# Side-chain swaps in a nanobody against a Bacteroidota endonuclease domain

The target was an endonuclease domain-containing protein from Bacteroidota.

Target sequence: MNAYKRVLSFAREMRKNPTPAEKYFWGKVRNRQLDGKKFNRQFIMQHDEVMDVPHFFIADFYCHEHRLVVELDGGIHKQQADYDKIREEVLKEMGFSIIRFPNELVLGDWPTVERRLRSCWL

Starting nanobody, numbered sequentially along the chain: QVQLVESGGGLVQAGGSLRLSCAASGRTSEIYLVGWFRQAPGKEREIVGAIDVSGGGTYYADSVRGRVTISRDYAQNTVYLQMNSLKPEDTAVYYCAASPFYSKRGLQNPLMYDYWGQGTQVTVSS

Folding the sequences together gives this model.
Amino acid sequence: MNAYKRVLSFAREMRKNPTPAEKYFWGKVRNRQLDGKKFNRQFIMQHDEVMDVPHFFIADFYCHEHRLVVELDGGIHKQQADYDKIREEVLKEMGFSIIRFPNELVLGDWPTVERRLRSCWL
Amino acid sequence: QVQLVESGGGLVQAGGSLRLSCAASGRTSEIYLVGWFRQAPGKEREIVGAIDVSGGGTYYADSVRGRVTISRDYAQNTVYLQMNSLKPEDTAVYYCAASPFYSKRGLQNPLMYDYWGQGTQVTVSS
């Protein structure tokens, strides 16, 4: 099975089984609920190709009108902050913006999340 | 296709160390991410850590934080899992796995990984 078919299958699985924070976020932004903006969840992006083999990134959420990637943070602890910076630089070179929220903020203080999202298009 | 072969497992006393190896062969350009997983009897398979071959980033589960290190030898297409200060609860079959894509939330999900090694047993006696 090629890489694209596998990443597509995995994205579908994640859409069926969201984390609590993902479910909450989606419930607040789906159907253009937030300022009429179109969001997709588990959005597949090809960001690199090595020896003719494409490499993919799955964004937690993506806002089409502003080319905005939204990442919800939780789970595994990172040991190298540089990894996130390198990935962010690649996305910015492709013309995307990135905003990150801790899961706790999404679940516990949606008004703050909403204000920060709006700051990306005001 | 990609083949992964683990080695380095065995019996070790609590407080000891082991280094596991994951040798990759075949079409290794397909590999973007290598994850180490473990499965104890009667438990679900769980992530130990992962390494991104494009940027060199590493990730570790809380249960092993500070006790493991993942590194890579690009010349030999081999990824290592160095485990120190081993505890009886680290007893498990350890697997390496590889994926052609990255998802931050998906790192701990075995379904994200397309290629798997056969596993190597690690037994920590007290």

Every structure and binding outcome here was computed, and none came from measurement.

## 1. S103T + R105Y

The CDR3 swaps S103T + R105Y ranked worse than the starting nanobody, which remained the current lead. Neither molecule could be placed reliably on the target, so contacts could not explain the difference.

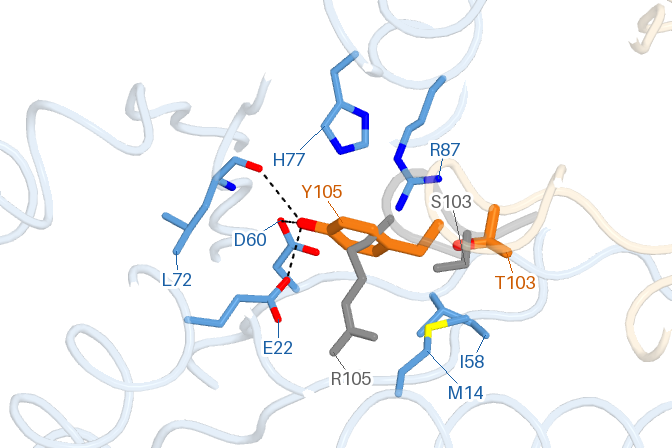
R105Y and S103T with target M14, E22, I58 and D60; in close-ups, old side chains are gray, new ones orange and target residues blue. Dashes in these pictures mark polar contacts in a single prediction; the text counts only contacts that most of the models share.

## 2. G56V + Y59R + D114E

The calculation disfavored G56V + Y59R + D114E, which altered CDR2 and CDR3. The binding geometry was still uncertain and offered no explanation. All three swaps were dropped.

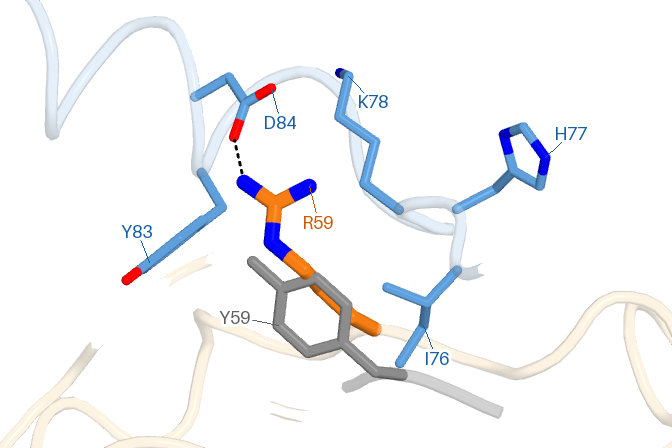
Y59R with target I76, H77, K78, Y83 and D84.

## 3. S29P + K104R + D114A

S29P + K104R + D114A was predicted to bind more tightly and became the current lead. A defined interface now appeared. In CDR1, P29 rested against target M51 and V53, and its backbone hydrogen-bonded to H55. In CDR3, R104 formed salt bridges with target E71 and D73 and a hydrogen bond to the L72 backbone, although it lay near the target's positively charged R100. Binder A114 lay against target R6. Nonpolar proline suited its hydrophobic neighbors, and arginine its acidic ones, but no single swap could be credited.

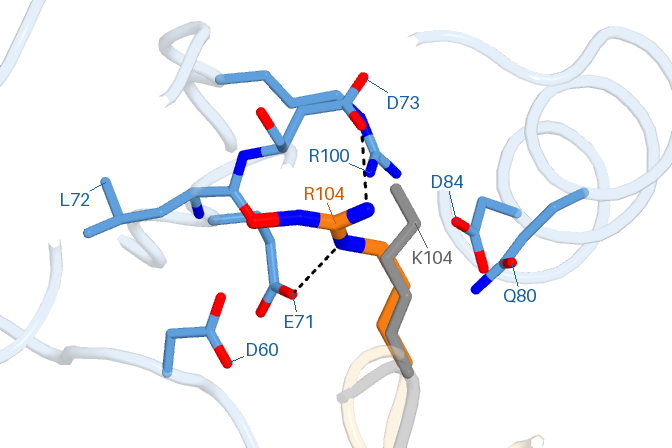
K104R with target E71, L72, D73 and R100.

## 4. R104I + Y115S

R104I + Y115S left predicted affinity about unchanged and was not kept. Isoleucine touched target E71 but gave up arginine's salt bridges, while binder position 115 made no lasting contact in either form. New packing of binder Y59 and Q108 against target I76 may have offset the loss.

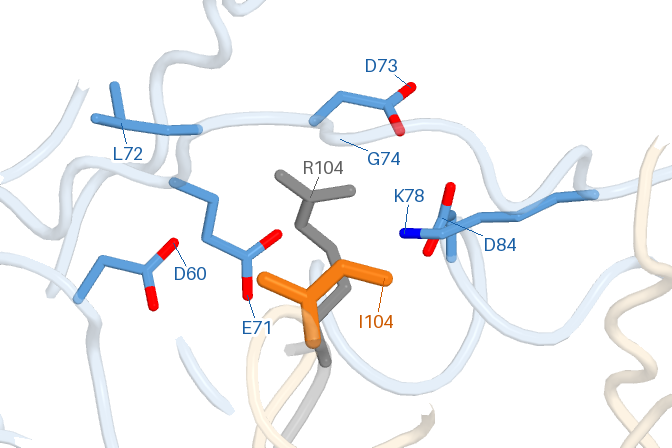
R104I with target D60, E71, L72 and D73.

## 5. S54R + P100L

The mutant S54R + P100L ranked better, and both swaps were carried forward. In CDR2, S54 had lacked a steady partner, whereas R54 reached target D48 with a salt bridge and lay along H55. In CDR3, L100 kept proline's contact with target A3 but lost its backbone hydrogen bond to F56. The new charge pair was a plausible source of the gain, though it was not tested alone.

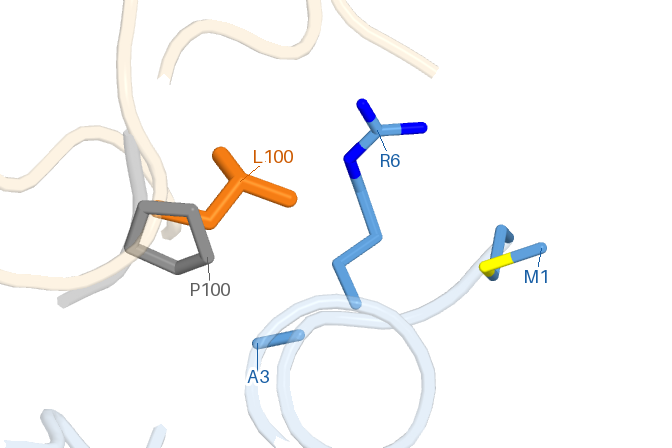
P100L with target M1, A3 and R6.

## 6. I31L + R105N + A114I

Predicted affinity was lower for I31L + R105N + A114I, so the current lead stood. Binder R105 had hydrogen-bonded to the backbone of target M14 and N17, lain against M14, T19 and E22, and formed a salt bridge with E22. The shorter, neutral asparagine made only hydrogen bonds to target E22 and D60, which may explain the decline. However, CDR1 also changed: L31 lost a faint contact with target H55, P29 left target M51, and Y32 lost its hydrogen bond to target H47. Binder I114 still met target R6.

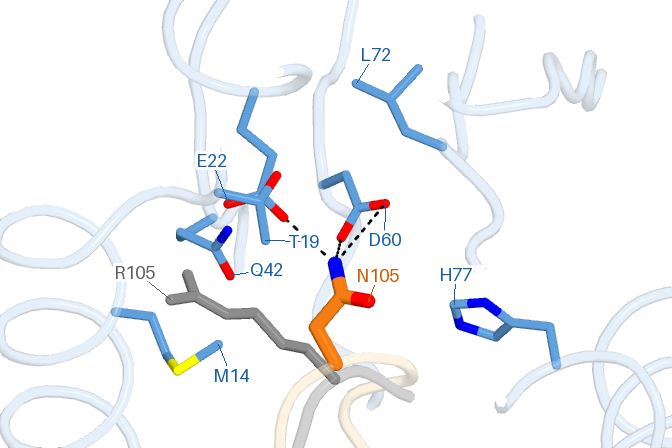
R105N with target M14, T19, E22 and D60.

## 7. S103Q + G106V

S103Q + G106V was strongly disfavored and was discarded. In the current lead, S103 fitted against target F10 and I58, and G106 grazed F10. The mutant had no trustworthy placement. Larger side chains may have crowded this spot, or CDR3 may have needed glycine's backbone freedom.

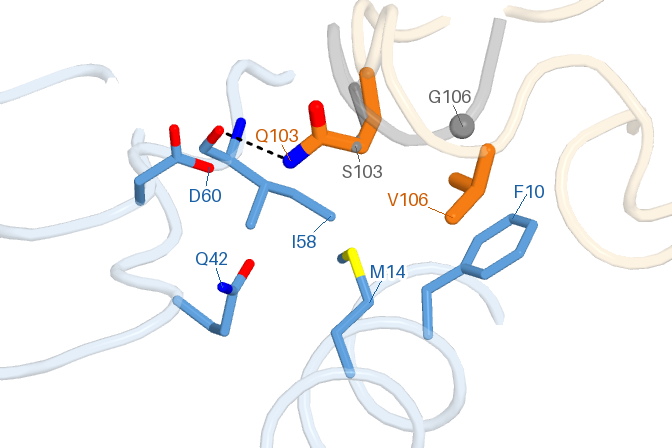
S103Q and G106V with target F10, M14 and I58.

## 8. Y32W + D52Y + R105K

Y32W + D52Y + R105K was predicted to weaken binding and was set aside. Binder W32 lost tyrosine's contacts with target H47 and H55, while Y52 stayed against target Y83 and added a hydrogen bond to Q80. Binder K105 paired with target E22 and D60 but lacked the hydrogen bonds that arginine's guanidinium group had made to the target backbone. The whole nanobody shifted, and its R54 lost the salt bridge to target D48, so the cause could not be assigned to one swap.

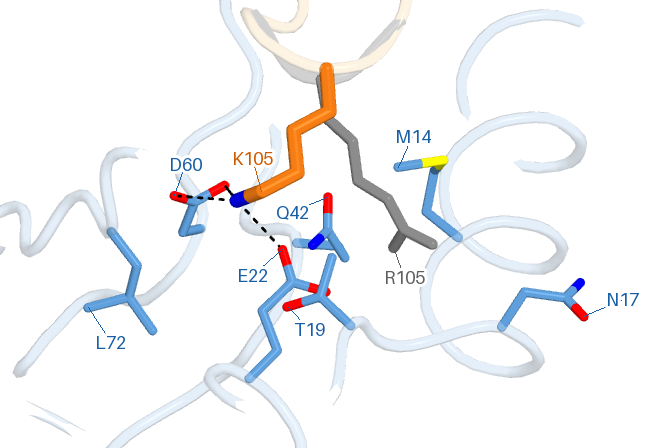
R105K with target M14, N17, E22 and D60.

## 9. L111K

The single CDR3 swap L111K was favored by the calculation and joined the current lead. Leucine had sat against target F10, which lysine only brushed, so the contacts did not explain the gain. One possibility is that this position was exposed enough to suit a long, water-compatible side chain.

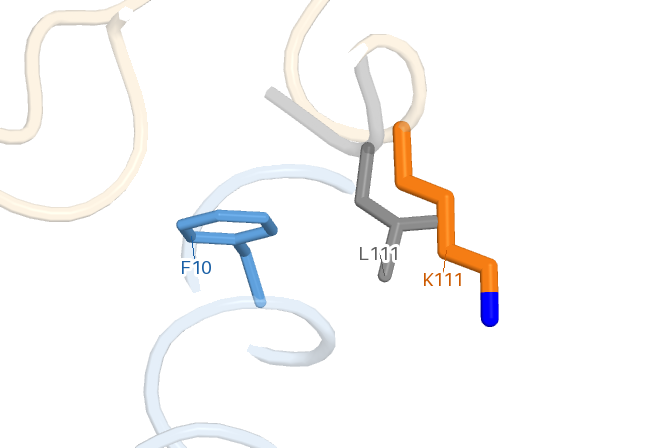
L111K with target F10.

## 10. R54N + R105F

R54N + R105F ranked far worse and was rejected. The swaps removed the arginines that had paired with target D48 and E22, respectively, and the complex could no longer be modelled with confidence. Phenylalanine also had no side-chain donor for the backbone of target M14 and N17. Either swap could have contributed.

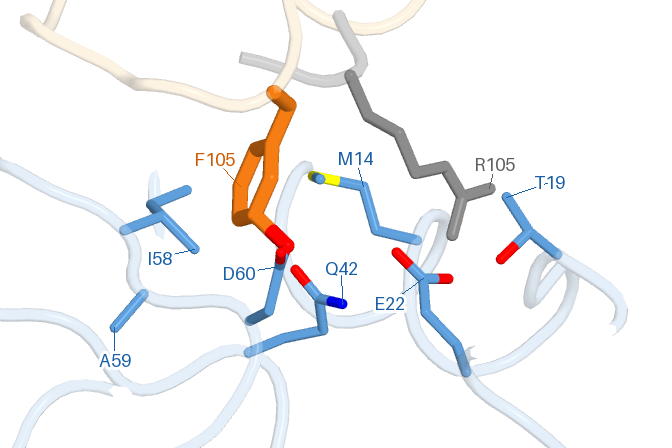
R105F with target M14, T19, E22 and D60.

## 11. L100W + K111E

The mutant L100W + K111E was predicted to bind more weakly and was not adopted. Tryptophan reached beyond target A3 to R6, V7 and F56, but binder F101 and A114 lost target R6, and binder S103 lost target F10. The large ring may have gained contacts at its neighbors' expense. Binder E111 still skimmed target F10, although its reversed charge could also have mattered.

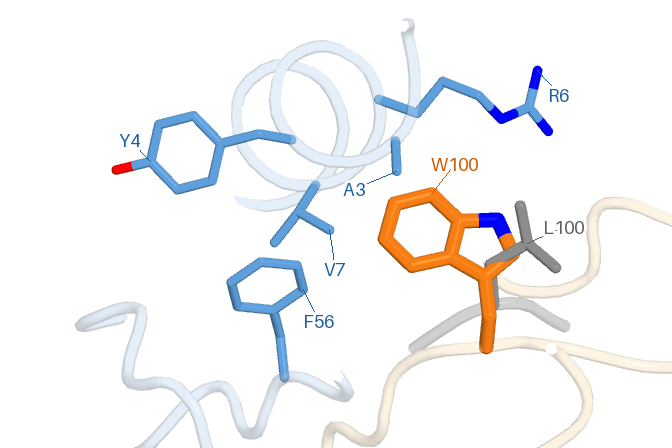
L100W with target A3, R6, V7 and F56.

## 12. Y102L + R105F

Predicted affinity was far lower for Y102L + R105F, leaving the current lead in place. Binder Y102 had paired its backbone with target strand residues F56 and I58, set its ring against F57, Y83 and R87, and hydrogen-bonded to D84. Leucine offered neither ring nor hydroxyl, and R105's polar network was removed too. Those losses probably mattered, but the mutant's position was too uncertain to interpret.

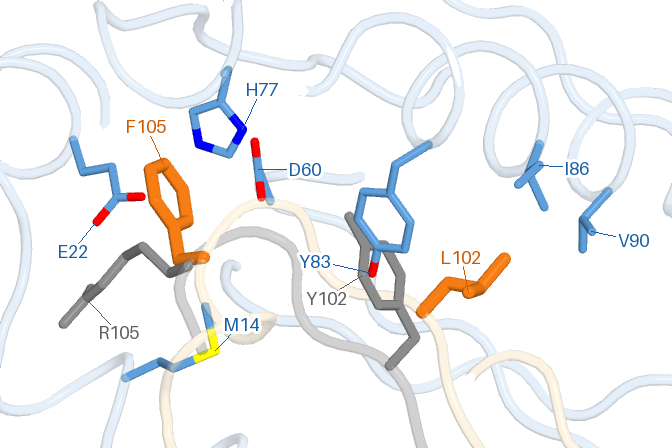
Y102L and R105F with target M14, E22, D60 and Y83.

## 13. R54N + N109D

R54N + N109D was predicted to strengthen binding and became the current lead. Binder N54 gave up the salt bridge to target D48 but kept a hydrogen bond to H55, while position 109 remained at the fringe of target F10. Binder Y32 gained a hydrogen bond to target R87, Y102 settled against target D84, and R104 no longer lay near R87's like charge. Binder D62 lost a hydrogen bond to target Q79.

The benefit may therefore have been indirect. The D48 bridge was dispensable here, which suggested that R105F had been the more damaging swap in mutant 10.

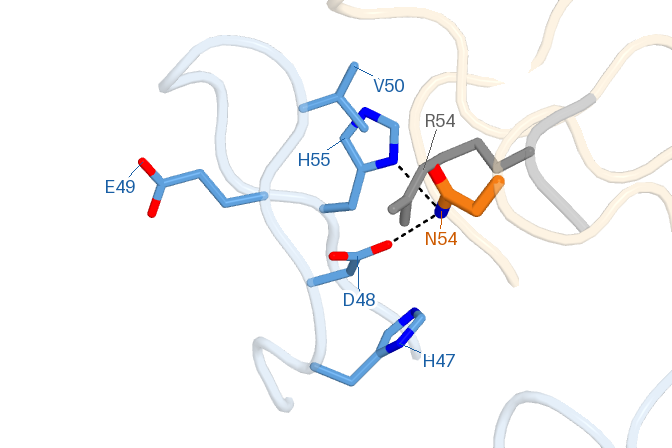
R54N with target H47, D48 and H55.

## 14. T58N

T58N ranked about the same as the current lead and was not retained. Both side chains at this CDR2 position made only glancing contact with target Q79 and Y83, consistent with a peripheral role.

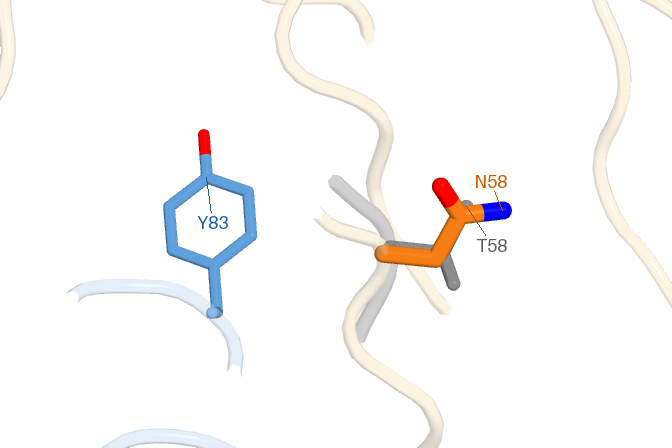
T58N with target Y83.

## 15. D52N

D52N was disfavored by the calculation, so aspartate stayed. Asparagine, similar in size but uncharged, kept the contact with target Y83 and lost the salt bridge to R87. Binder Y32 also lost its hydrogen bond to that arginine, and binder Y102 its packing against target D84. Since this swap came alone, it suggested that the negative charge helped organize the contacts around target R87.

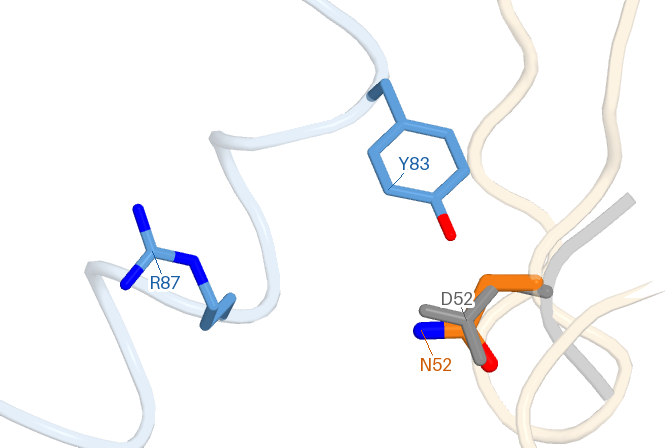
D52N with target Y83 and R87.

## 16. L33F + N54K

L33F + N54K was predicted to bind far more weakly and was dropped. Binder F33 made fuller contact with target Y83 than leucine had, and K54 traded the hydrogen bond to target H55 for a salt bridge with D48 and contact with V50. Meanwhile, in CDR3, L100 left target A3, Y102 lost its packing against target D84, and R104 lost a salt bridge to target D60. Added bulk may have unsettled that loop, though the contacts only partly explained so large a decline.

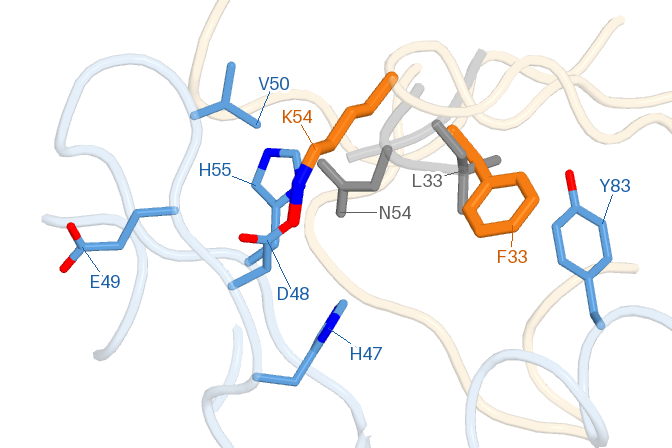
N54K and L33F with target D48, V50, H55 and Y83.

## 17. L33A + S103H

L33A + S103H ranked far worse, and the current lead was kept. No dependable complex emerged. Binder L33 had made only slight contact with target Y83, whereas S103 had nestled against target F10 and I58. Crowding by histidine would fit the other results at position 103, but shortening L33 might also have removed support within the nanobody.

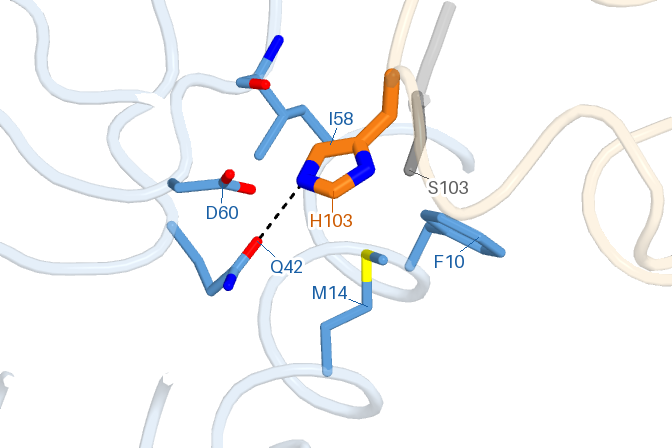
S103H with target F10, M14 and I58.

## The final design and what the target favors

The best design was mutant 13, which ranked far better than the start and had a confidently predicted interface. Relative to the start, it carried S29P + S54N + P100L + K104R + N109D + L111K + D114A.

Final sequence: QVQLVESGGGLVQAGGSLRLSCAASGRTPEIYLVGWFRQAPGKEREIVGAIDVNGGGTYYADSVRGRVTISRDYAQNTVYLQMNSLKPEDTAVYYCAASLFYSRRGLQDPKMYAYWGQGTQVTVSS

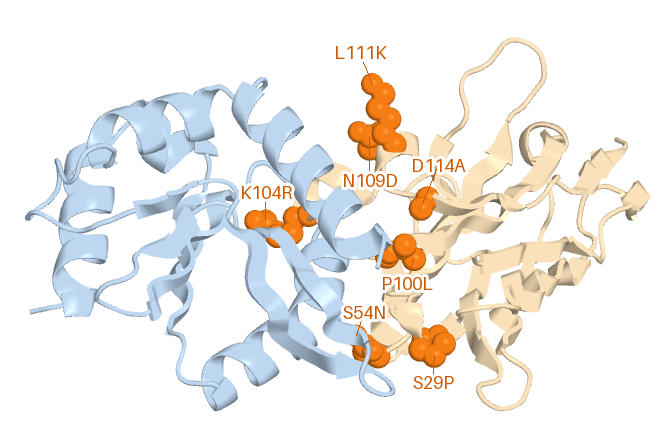
The final complex, with the target pale blue, the binder pale orange and side chains that differ from the start as orange spheres.

The predictions favored an interface carried by CDR3. Aromatic F101 covered target R6, V7, F10 and I58, while Y102 paired with the target strand and reached Y83, D84 and R87. Small S103 fitted beside target F10, and R105 supplied both a charge for target E22 and hydrogen bonding to the nearby backbone. Every mutant replacing S103 or R105 ranked worse, though always with other swaps present. Binder R104 matched the target's acidic D60, E71, D73 and D84, yet one mutant lost it without predicted cost.

Outside CDR3, the favored design placed nonpolar P29 against target M51 and V53, Y32 between target H47 and R87, and a hydrogen-bonding N54 beside target H55. Single swaps gave the clearest preferences: a negative charge at binder position 52, facing target R87, and lysine over leucine at 111.

The calculations argued against enlarging binder positions 32, 33, 100 and 103, or removing the polar groups of D52, Y102 and R105. Extra local contacts tended to be disfavored when they came at the expense of those CDR3 already made.